# Sequence changes in a minibinder against the von Hippel-Lindau protein

The starting design was a helical minibinder of 90 residues, set against a largely helical patch of the von Hippel-Lindau disease tumor suppressor. All structures and outcomes described here came from a computational model, so they are plausible predictions that have not been checked by experiment.

Target sequence: MPRKAGSVEEAEAGAEEVGAEEVGPEESGGEESGAEESGPEESDPEEPGAAAEMEAGQPRPVLRSVNSCEPSQVIFCNRSPRVVLPVWLNFDGEPQPYPTLPPGTGRRIHSYRGHLWLFRDAGTYDGLLVNQTELFVPSLNVDGQPIFANITLPVYTLKERCLQVVRSLVKPENYRRLDIVRSLYEDLEDHPNVRKDLERLAQEHIENQRMEGETEDFN

Starting binder sequence: GEEEEADAEVRRQFGGLSLAVARLLQVLLKIAFEDDRPVTPREQLRIPLKAIAKNPSIKMSKETFLAAFGDPLDLTEEDYAEVDEFFANQ

Backbone model:
């Protein structure tokens, strides 16, 4: 964010990584309002019954939070120019949105080891990176220090960046008025989507496991 | 002036998109169709500026350019200064 560099909000954003000062009071208030918003706290009540019932009847999705019950303090640091939407994948792999973070802000979150998070632009669902990858899994706190989830812009392709600009400026009913290659109309209409990306990530994980199994199973 | 009023009217006709932005997007999407690749934030700025320079019929204010192509990016003060210089020399 160019303004964050010029606004000295980057200095406070850098202090965001110590963001305990700015985030701590808000997270306490957020915890009061966000008990439902912190999936880790909501998830504990479901673990005994729901997990057991699912084990009996159906396979669980590959991409899901594991109910470790081991607390992990995390700071979400929005180092992007976007309003960030955190998304928690619950124990059934369903995406659950959490309160947004304005650009350059941080927020303390009470999560758990083995829980699974991803982050999106709140208005467009454009994918964002967390610690240079797509998924964030809290680990154990060491010496009481929170785990930092640094949220940044990915390096988009020229095509994807252009599609983002078009979507921000052109109503969907007007896409086909643009004088562009017809296949690009379909790309414009194929908006960023959390479930679509989860399907891709899950398939990539399954393919990696299958490749590993094939190497083990040769005779 | 009258040019600003014409741009506002075109914007209403196309759902808020200025004619200049639409023309720039058409150029950029053609470039991307022919040679799509990862682009740094600086390249995401410079490629549109080069397209404007090569297409003089695209008449766009700095403010319109930044709102569409700059502000959603992670730009530095140096990047904004480059934009300022480009539009000062148009």
């Amino acid at each position: 964010m160019p303004r964050k560099a010029g606004s000295v909000e980057e200095a406070e954003a850098g202090a965001e990584e110590v963001g305990a000062e700015e985030v701590g009071p808000e997270e306490s208030g957020g915890e009061e309002s966000g008990a439902e918003e912190s999936g880790p706290e909501e998830s504990d009540p479901e673990e005994p019954g729901a997990a057991a019932e699912m084990e009996a009847g159906q396979p669980r999705p590959v991409l899901r939070s594991v109910n470790s019950c081991e607390p992990s303090q995390v700071i979400f640091c929005n180092r992007s120019p976007r309003v960030v939407l955190p998304v928690w994948l619950n124990f059934d792999g369903e995406p659950q949105p959490y309160p947004t973070l304005p650009p350059g802000t941080g927020r303390r979150i009470h999560s758990y080891r083995g829980h699974l998070w991803l982050f999106r632009d709140a208005g467009t669902y454009d994918g964002l990176l967390v610690n240079q990858t797509e998924l964030f899994v809290p680990s154990l706190n060491v010496d009481g220090q929170p785990i930092f989830a640094n949220i940044t812009l990915p390096v988009y392709t020229l095509k994807e960046r252009c599609l983002q600009v078009v979507r921000s400026l052109v109503k969907p009913e007007n896409y086909r008025r643009l004088d562009i290659v017809r296949s690009l109309y379909e790309d414009l209409e194929d908006h960023p989507n959390v479930r679509k990306d989860l399907e891709r990530l899950a398939q990539e994980h399954i393919e990696n496991q299958r490749m590993e199994g094939e190497t083990e199973d040769f005779n | 002036g009258e040019e600003e009023e014409a741009d506002a009217e075109v914007r209403r006709q196309f759902g808020g998109l200025s004619l200049a932005v639409a023309r720039l997007l058409q150029v950029l999407l053609k470039i991307a169709f022919e040679d799509d690749r990862p682009v740094t934030p600086r390249e995401q700025l410079r490629i549109p500026l080069k397209a404007i320079a090569k297409n003089p019929s695209i008449k766009m204010s700095k403010e319109t350019f930044l709102a569409a192509f700059g502000d959603p990016l992670d730009l530095t003060e140096e990047d904004y200064a480059e934009v300022d210089e480009f539009f000062a020399n148009q």

The binder's second helix laid L25, L28, L29 and A32 across a mostly hydrophobic surface that included target L158, C162, V165, V166 and I180. In the following loop, binder D36, R37 and V39 hydrogen-bonded to the target backbone around Y156, L158 and K159. Binder Q44, in the third helix, bonded to target R161, and binder F69, in the fourth, rested on target V165.

Each step below mutated the best binder so far, called the template, and was compared with it. Mutated positions always belong to the binder.

Step 1. The mutation was F to H at position 33, where the phenyl ring on the second helix had rested against target V181. Predicted affinity increased, and this variant became the template. Histidine kept the V181 contact, while binder F14 gained one with target R177. A smaller, more polar ring may have better suited the edge of the hydrophobic patch.

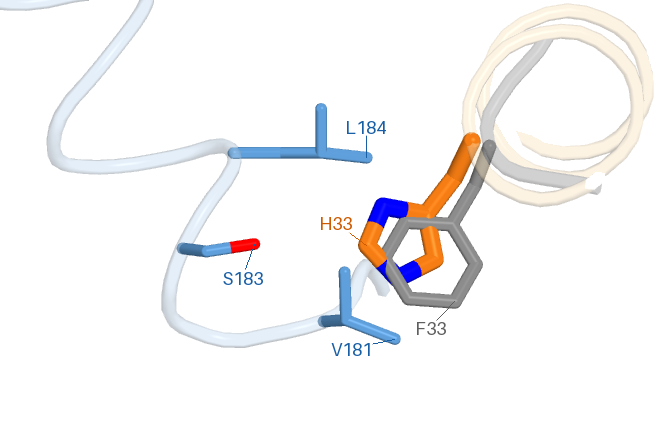
F to H at position 33, with the old side chain in gray, the new one in orange, and target V181, S183 and L184 in blue. Dashes in these pictures mark polar contacts in a single prediction; the description keeps to bonds found in a majority of the models.

Step 2. E to A at position 9, in the first helix, came with D to N at loop position 35; neither old residue had a steady target contact. The pair gave a predicted gain and was carried forward. A9 stayed clear of the target, N35 grazed target L158, and binder A32 added a contact with target C162. Removing negative charge may have helped, but the two contributions could not be separated.

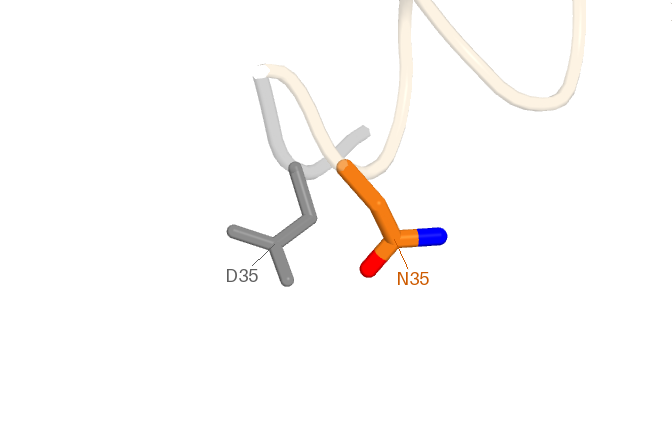
D to N at position 35, with no target residue near enough to show.

Step 3. A to I at position 32 changed a second-helix residue nestled against target L158, K159 and C162. A large predicted loss followed, and the template was kept. The model could no longer place the binder with confidence. Most likely, a space that fitted a methyl group had no room for branched isoleucine.

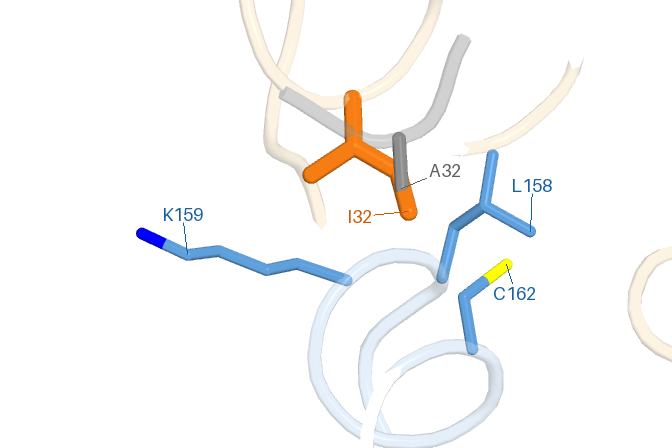
A to I at position 32, beside target L158, K159 and C162.

Step 4. This step combined L to Q at position 29 with P to W at position 72. The leucine had packed against target C162, V166 and I180, while the fourth-helix proline had touched target R82 and bonded to it through its backbone. Predicted affinity decreased sharply, and both mutations were dropped. No reliable arrangement of the complex emerged. A polar amide in a hydrophobic site, a bulky ring in place of proline, or both could have been responsible.

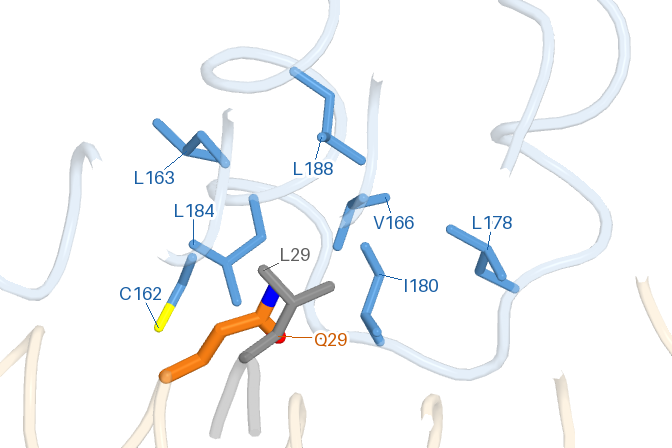
L to Q at position 29, among target residues including C162, V166 and I180.

Step 5. F to Y at position 14 was paired with H to N at position 33. F14, in the first helix, had lain against target R177 and L178, and H33 against target V181 and L184. Predicted affinity was about the same, so the template stood. Tyrosine kept both contacts, and asparagine held L184 but traded V181 for a hydrogen bond to target K159. The backbone of binder R12 also bonded to target R177. These small changes may have balanced out.

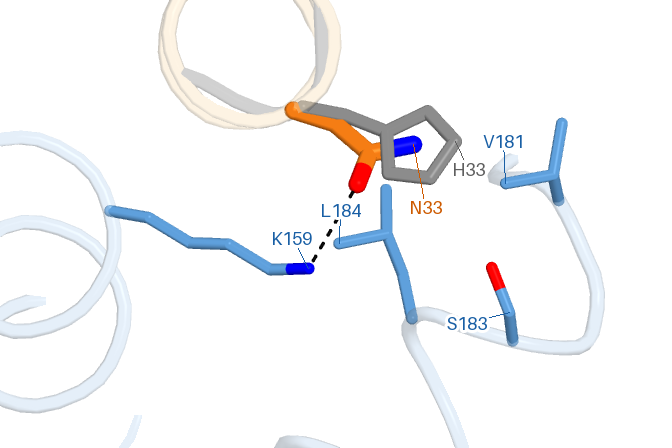
H to N at position 33, with target K159, V181, S183 and L184.

Step 6. Q to E at position 26 altered a second-helix residue that lay along target L178, D179 and I180 and hydrogen-bonded to the D179 backbone. The prediction hardly moved, and the template kept glutamine. Glutamate made the same contacts, suggesting that the shared shape and ability to accept a hydrogen bond mattered more than the added charge.

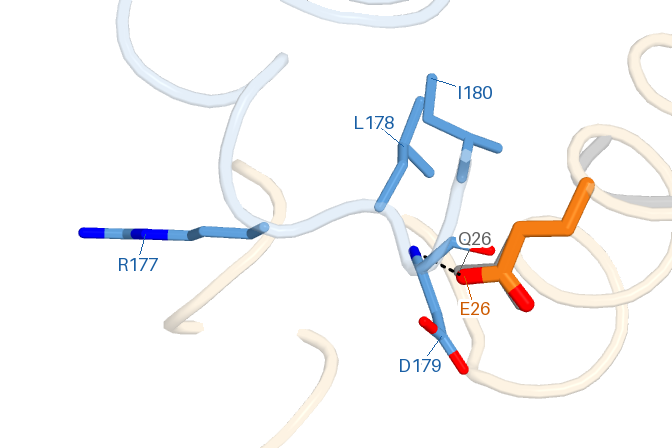
Q to E at position 26, alongside target R177, L178, D179 and I180.

Step 7. Two loop residues changed: L to E at position 17 and R to K at position 37. The leucine had touched target L169, and the arginine had shared a backbone hydrogen bond with target L158. The result was a predicted loss, and neither was retained. K37 preserved the backbone bond, but E17 had no steady contact. Other packing shifted, with binder L25 moving from target L169 to V165. Losing hydrophobic cover over L169 was a plausible cause, though neither mutation was tested alone.

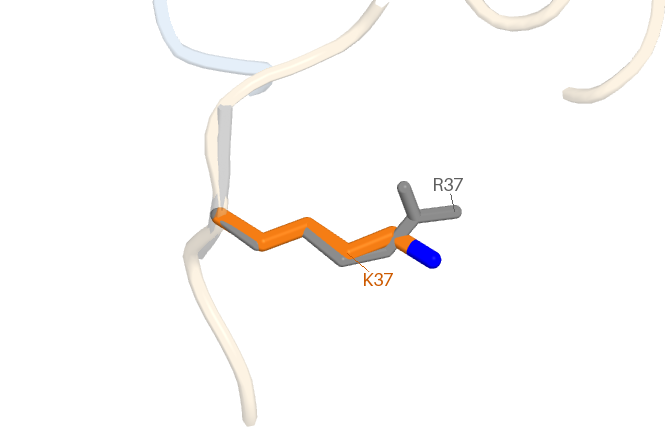
R to K at position 37, with no target residue within drawing range.

Step 8. A to V at position 22, in the second helix, accompanied D to K at position 71, in the fourth. The old residues had only brushed target L178 and P81, respectively. Predicted affinity increased, and both mutations entered the template. V22 still only brushed L178, and K71 had no steady partner. Elsewhere, binder F14 gained target V170 and N174 and binder F69 gained target L169, while backbone bonds to target R161 and R82 disappeared. The benefit may have come indirectly, from a change in how the binder sat.

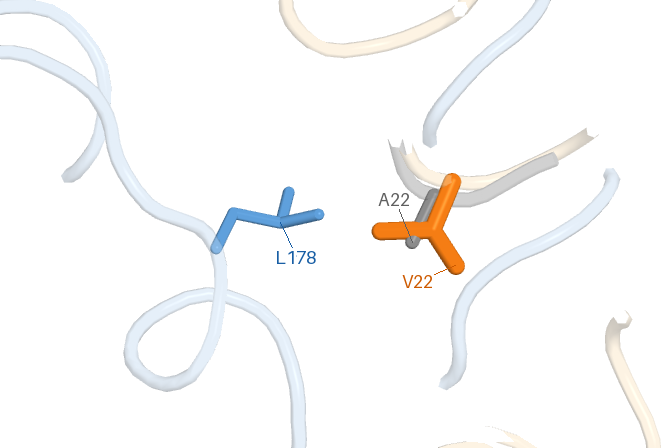
A to V at position 22, near target L178.

Step 9. Q to F at position 44 replaced the third-helix glutamine that both touched and hydrogen-bonded to target R161. There was no clear predicted gain or loss, and the template was unchanged. The ring packed against target L158, R161, C162 and V165, and the backbone of binder L73 bonded to R161. These additions probably offset the lost side-chain bond.

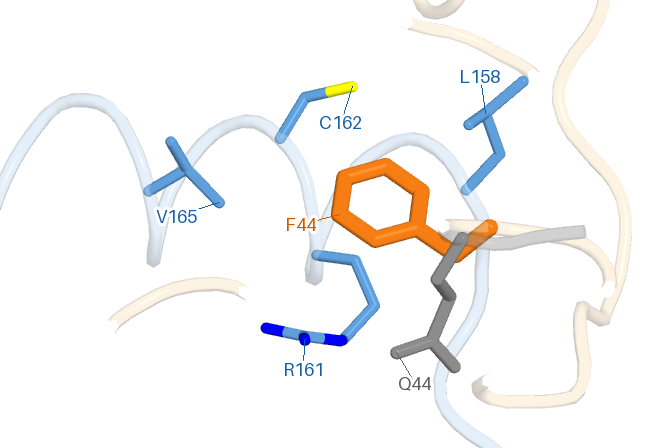
Q to F at position 44, with target L158, R161, C162 and V165.

Step 10. A to E at position 9 and N to Y at loop position 55 changed residues with no lasting target contact. Predicted affinity held level, and the pair was not adopted. Neither new residue engaged the target. Restoring glutamate at no apparent cost hinted that position 35 had mattered more in step 2, although the tyrosine clouded that comparison.

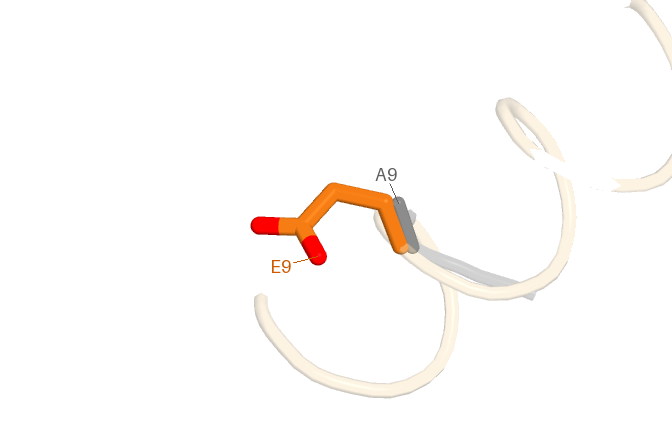
A to E at position 9, with no target residue close enough to draw.

Step 11. The mutations were A to E at position 6 and A to S at position 67, in the first and fourth helices, where neither alanine steadily touched the target. The prediction was essentially unchanged, and the template stayed. The replacements also lay off the interface, which probably explained the tolerance.

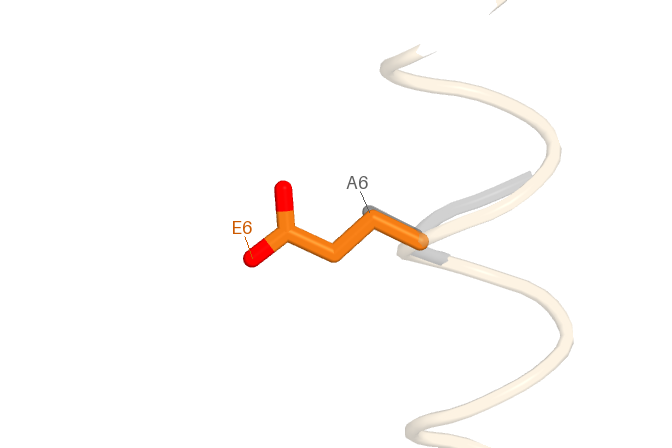
A to E at position 6, with the old binder overlaid on the new pose and no target residue near enough to show.

Step 12. V to L at position 39 enlarged a loop residue that packed against target L158 and shared a backbone bond with target Y156. Predicted affinity decreased, so valine was retained. Leucine kept both interactions and also reached target R161, but binder Q44 lost its packing against R161, and binder P72 came off target V165. The longer side chain seemed to crowd out useful neighboring contacts.

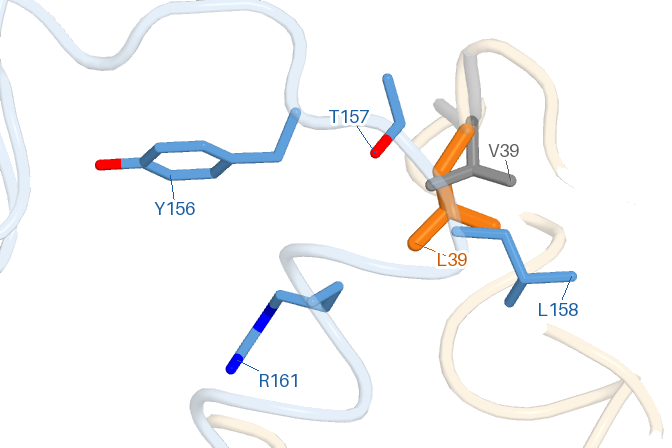
V to L at position 39, beside target Y156, T157, L158 and R161.

Step 13. L to Y at position 17 came with I to L at position 47, in the third helix. The old residues had touched target L169 and L158, respectively. Together the mutations brought a predicted loss and were set aside. Both contacts persisted, and binder Q13 gained one with target R177, so the contacts alone did not explain the result.

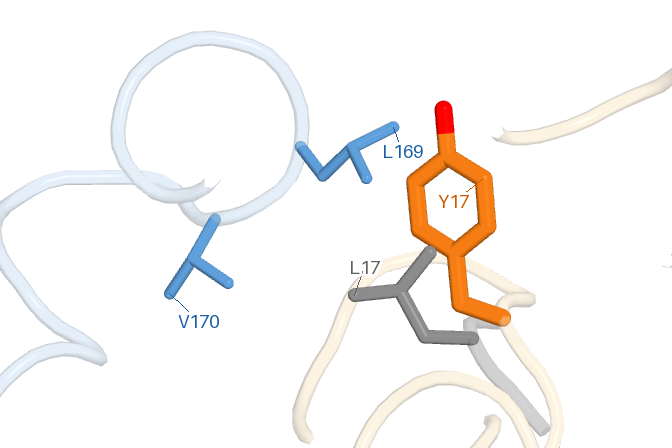
L to Y at position 17, near target L169 and V170.

Step 14. L to M at position 17 changed only the loop leucine resting on target L169. Predicted affinity stayed much the same, and leucine remained in the template. Methionine held that contact, although binder Q26 lost its packing against target L178. A flexible hydrophobic chain of similar size appeared to be an adequate substitute.

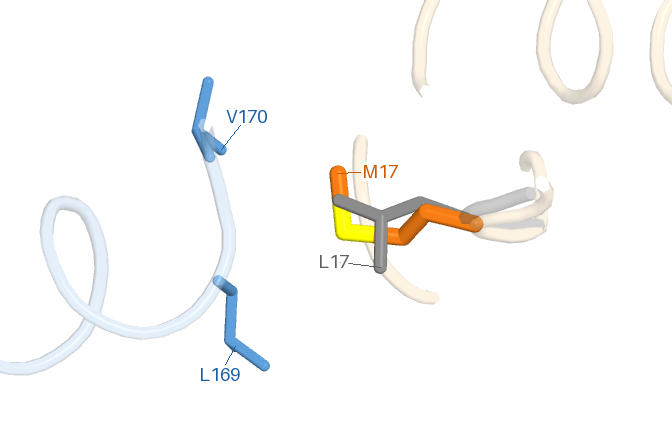
L to M at position 17, near target L169 and V170.

Step 15. R to L at position 37 was combined with A to V at position 68. The arginine's backbone had bonded to target L158, and the fourth-helix alanine had grazed target L169. A predicted loss left the template in place. L37 kept the bond and added packing against L158, and V68 settled on L169. However, binder F69 lost L169, and binder P72 lost its links to target R161 and V165. The added bulk may have displaced the fourth helix, though neither mutation was isolated.

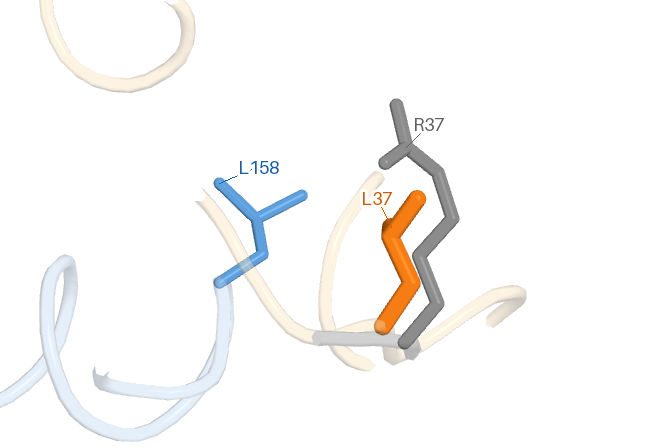
R to L at position 37 near target L158, with the old binder overlaid on the new pose.

Step 16. Q to K at position 26 was made with H to D at position 33. The glutamine had engaged target L178, D179 and I180, and the histidine target V181 and L184. The predicted loss was large, and both were discarded. K26 merely skimmed L178, D33 had no steady contact, and binder L25 and F69 both left target L169. Lysine cannot accept a hydrogen bond as glutamine can, and aspartate suits hydrophobic neighbors poorly, so either or both could have loosened the second helix.

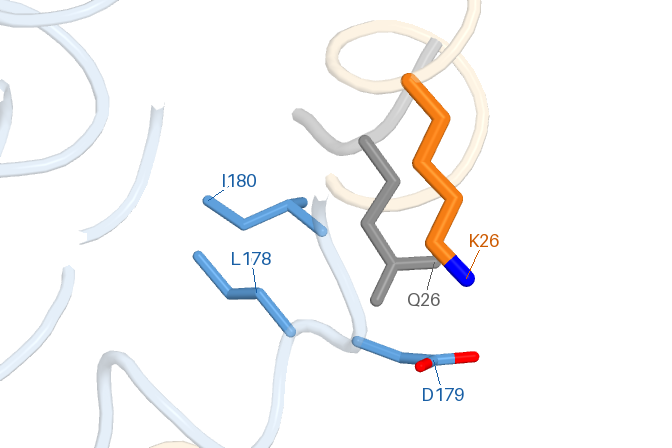
Q to K at position 26, with target L178, D179 and I180.

Step 17. Q to H at position 26 was joined by L to M at position 29. Q26 had lain along target L178, D179 and I180, and L29 against target C162, V166 and I180. Predicted affinity decreased, and the template was kept. Histidine preserved the bond to the D179 backbone but lost I180, while methionine additionally reached target L163, L184 and L188. A poorer fit at either position may have outweighed that wider reach.

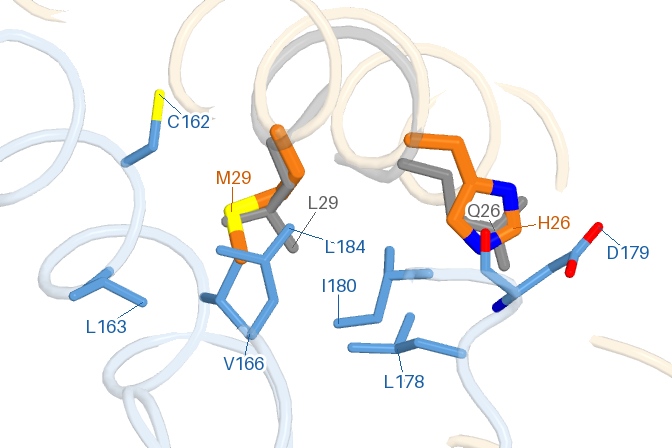
Q to H at position 26 and L to M at position 29, among target residues including C162, V166, D179 and I180.

The best design overall was the template from step 8, with a large predicted gain over the start. It carried E to A at position 9, A to V at position 22, F to H at position 33, D to N at position 35 and D to K at position 71.

Final binder sequence: GEEEEADAAVRRQFGGLSLAVVRLLQVLLKIAHENDRPVTPREQLRIPLKAIAKNPSIKMSKETFLAAFGKPLDLTEEDYAEVDEFFANQ

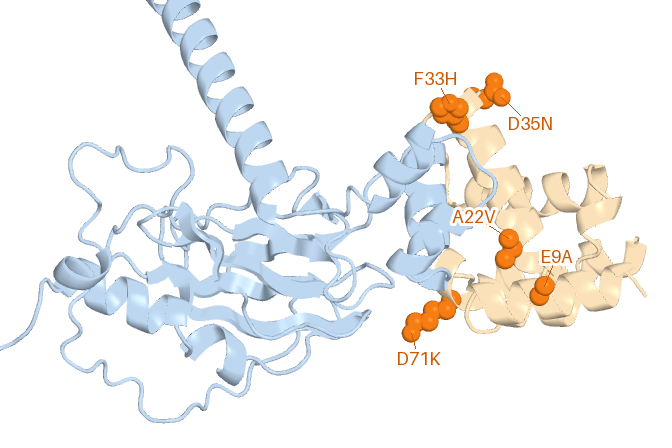
The final complex, with the target in pale blue, the binder in pale orange and the side chains that differ from the start as orange spheres.

Against this target, the predictions favored a closely fitted hydrophobic core: binder L25 and L29 around target V166, and a small alanine at position 32 against target L158 and C162. Around that core they favored an aromatic ring at binder position 14, leucine or methionine at 17, glutamine or glutamate at 26, and histidine over phenylalanine at 33. Position 44 accepted either glutamine or phenylalanine. In the confidently modelled final interface, binder D36, R37 and V39 held the target backbone, binder F69 and P72 covered target V165 and L169, and binder D74 formed salt bridges with target R82 and R161.

The clearest changes to avoid were larger side chains at binder positions 32 and 39. Evidence from paired mutations, which is less certain, also weighed against replacing L29, against glutamate or tyrosine at 17, and against combining lysine at 26 with aspartate at 33. Overall, the predictions favored side chains that preserved their neighbors' fit over those that simply reached more of the target.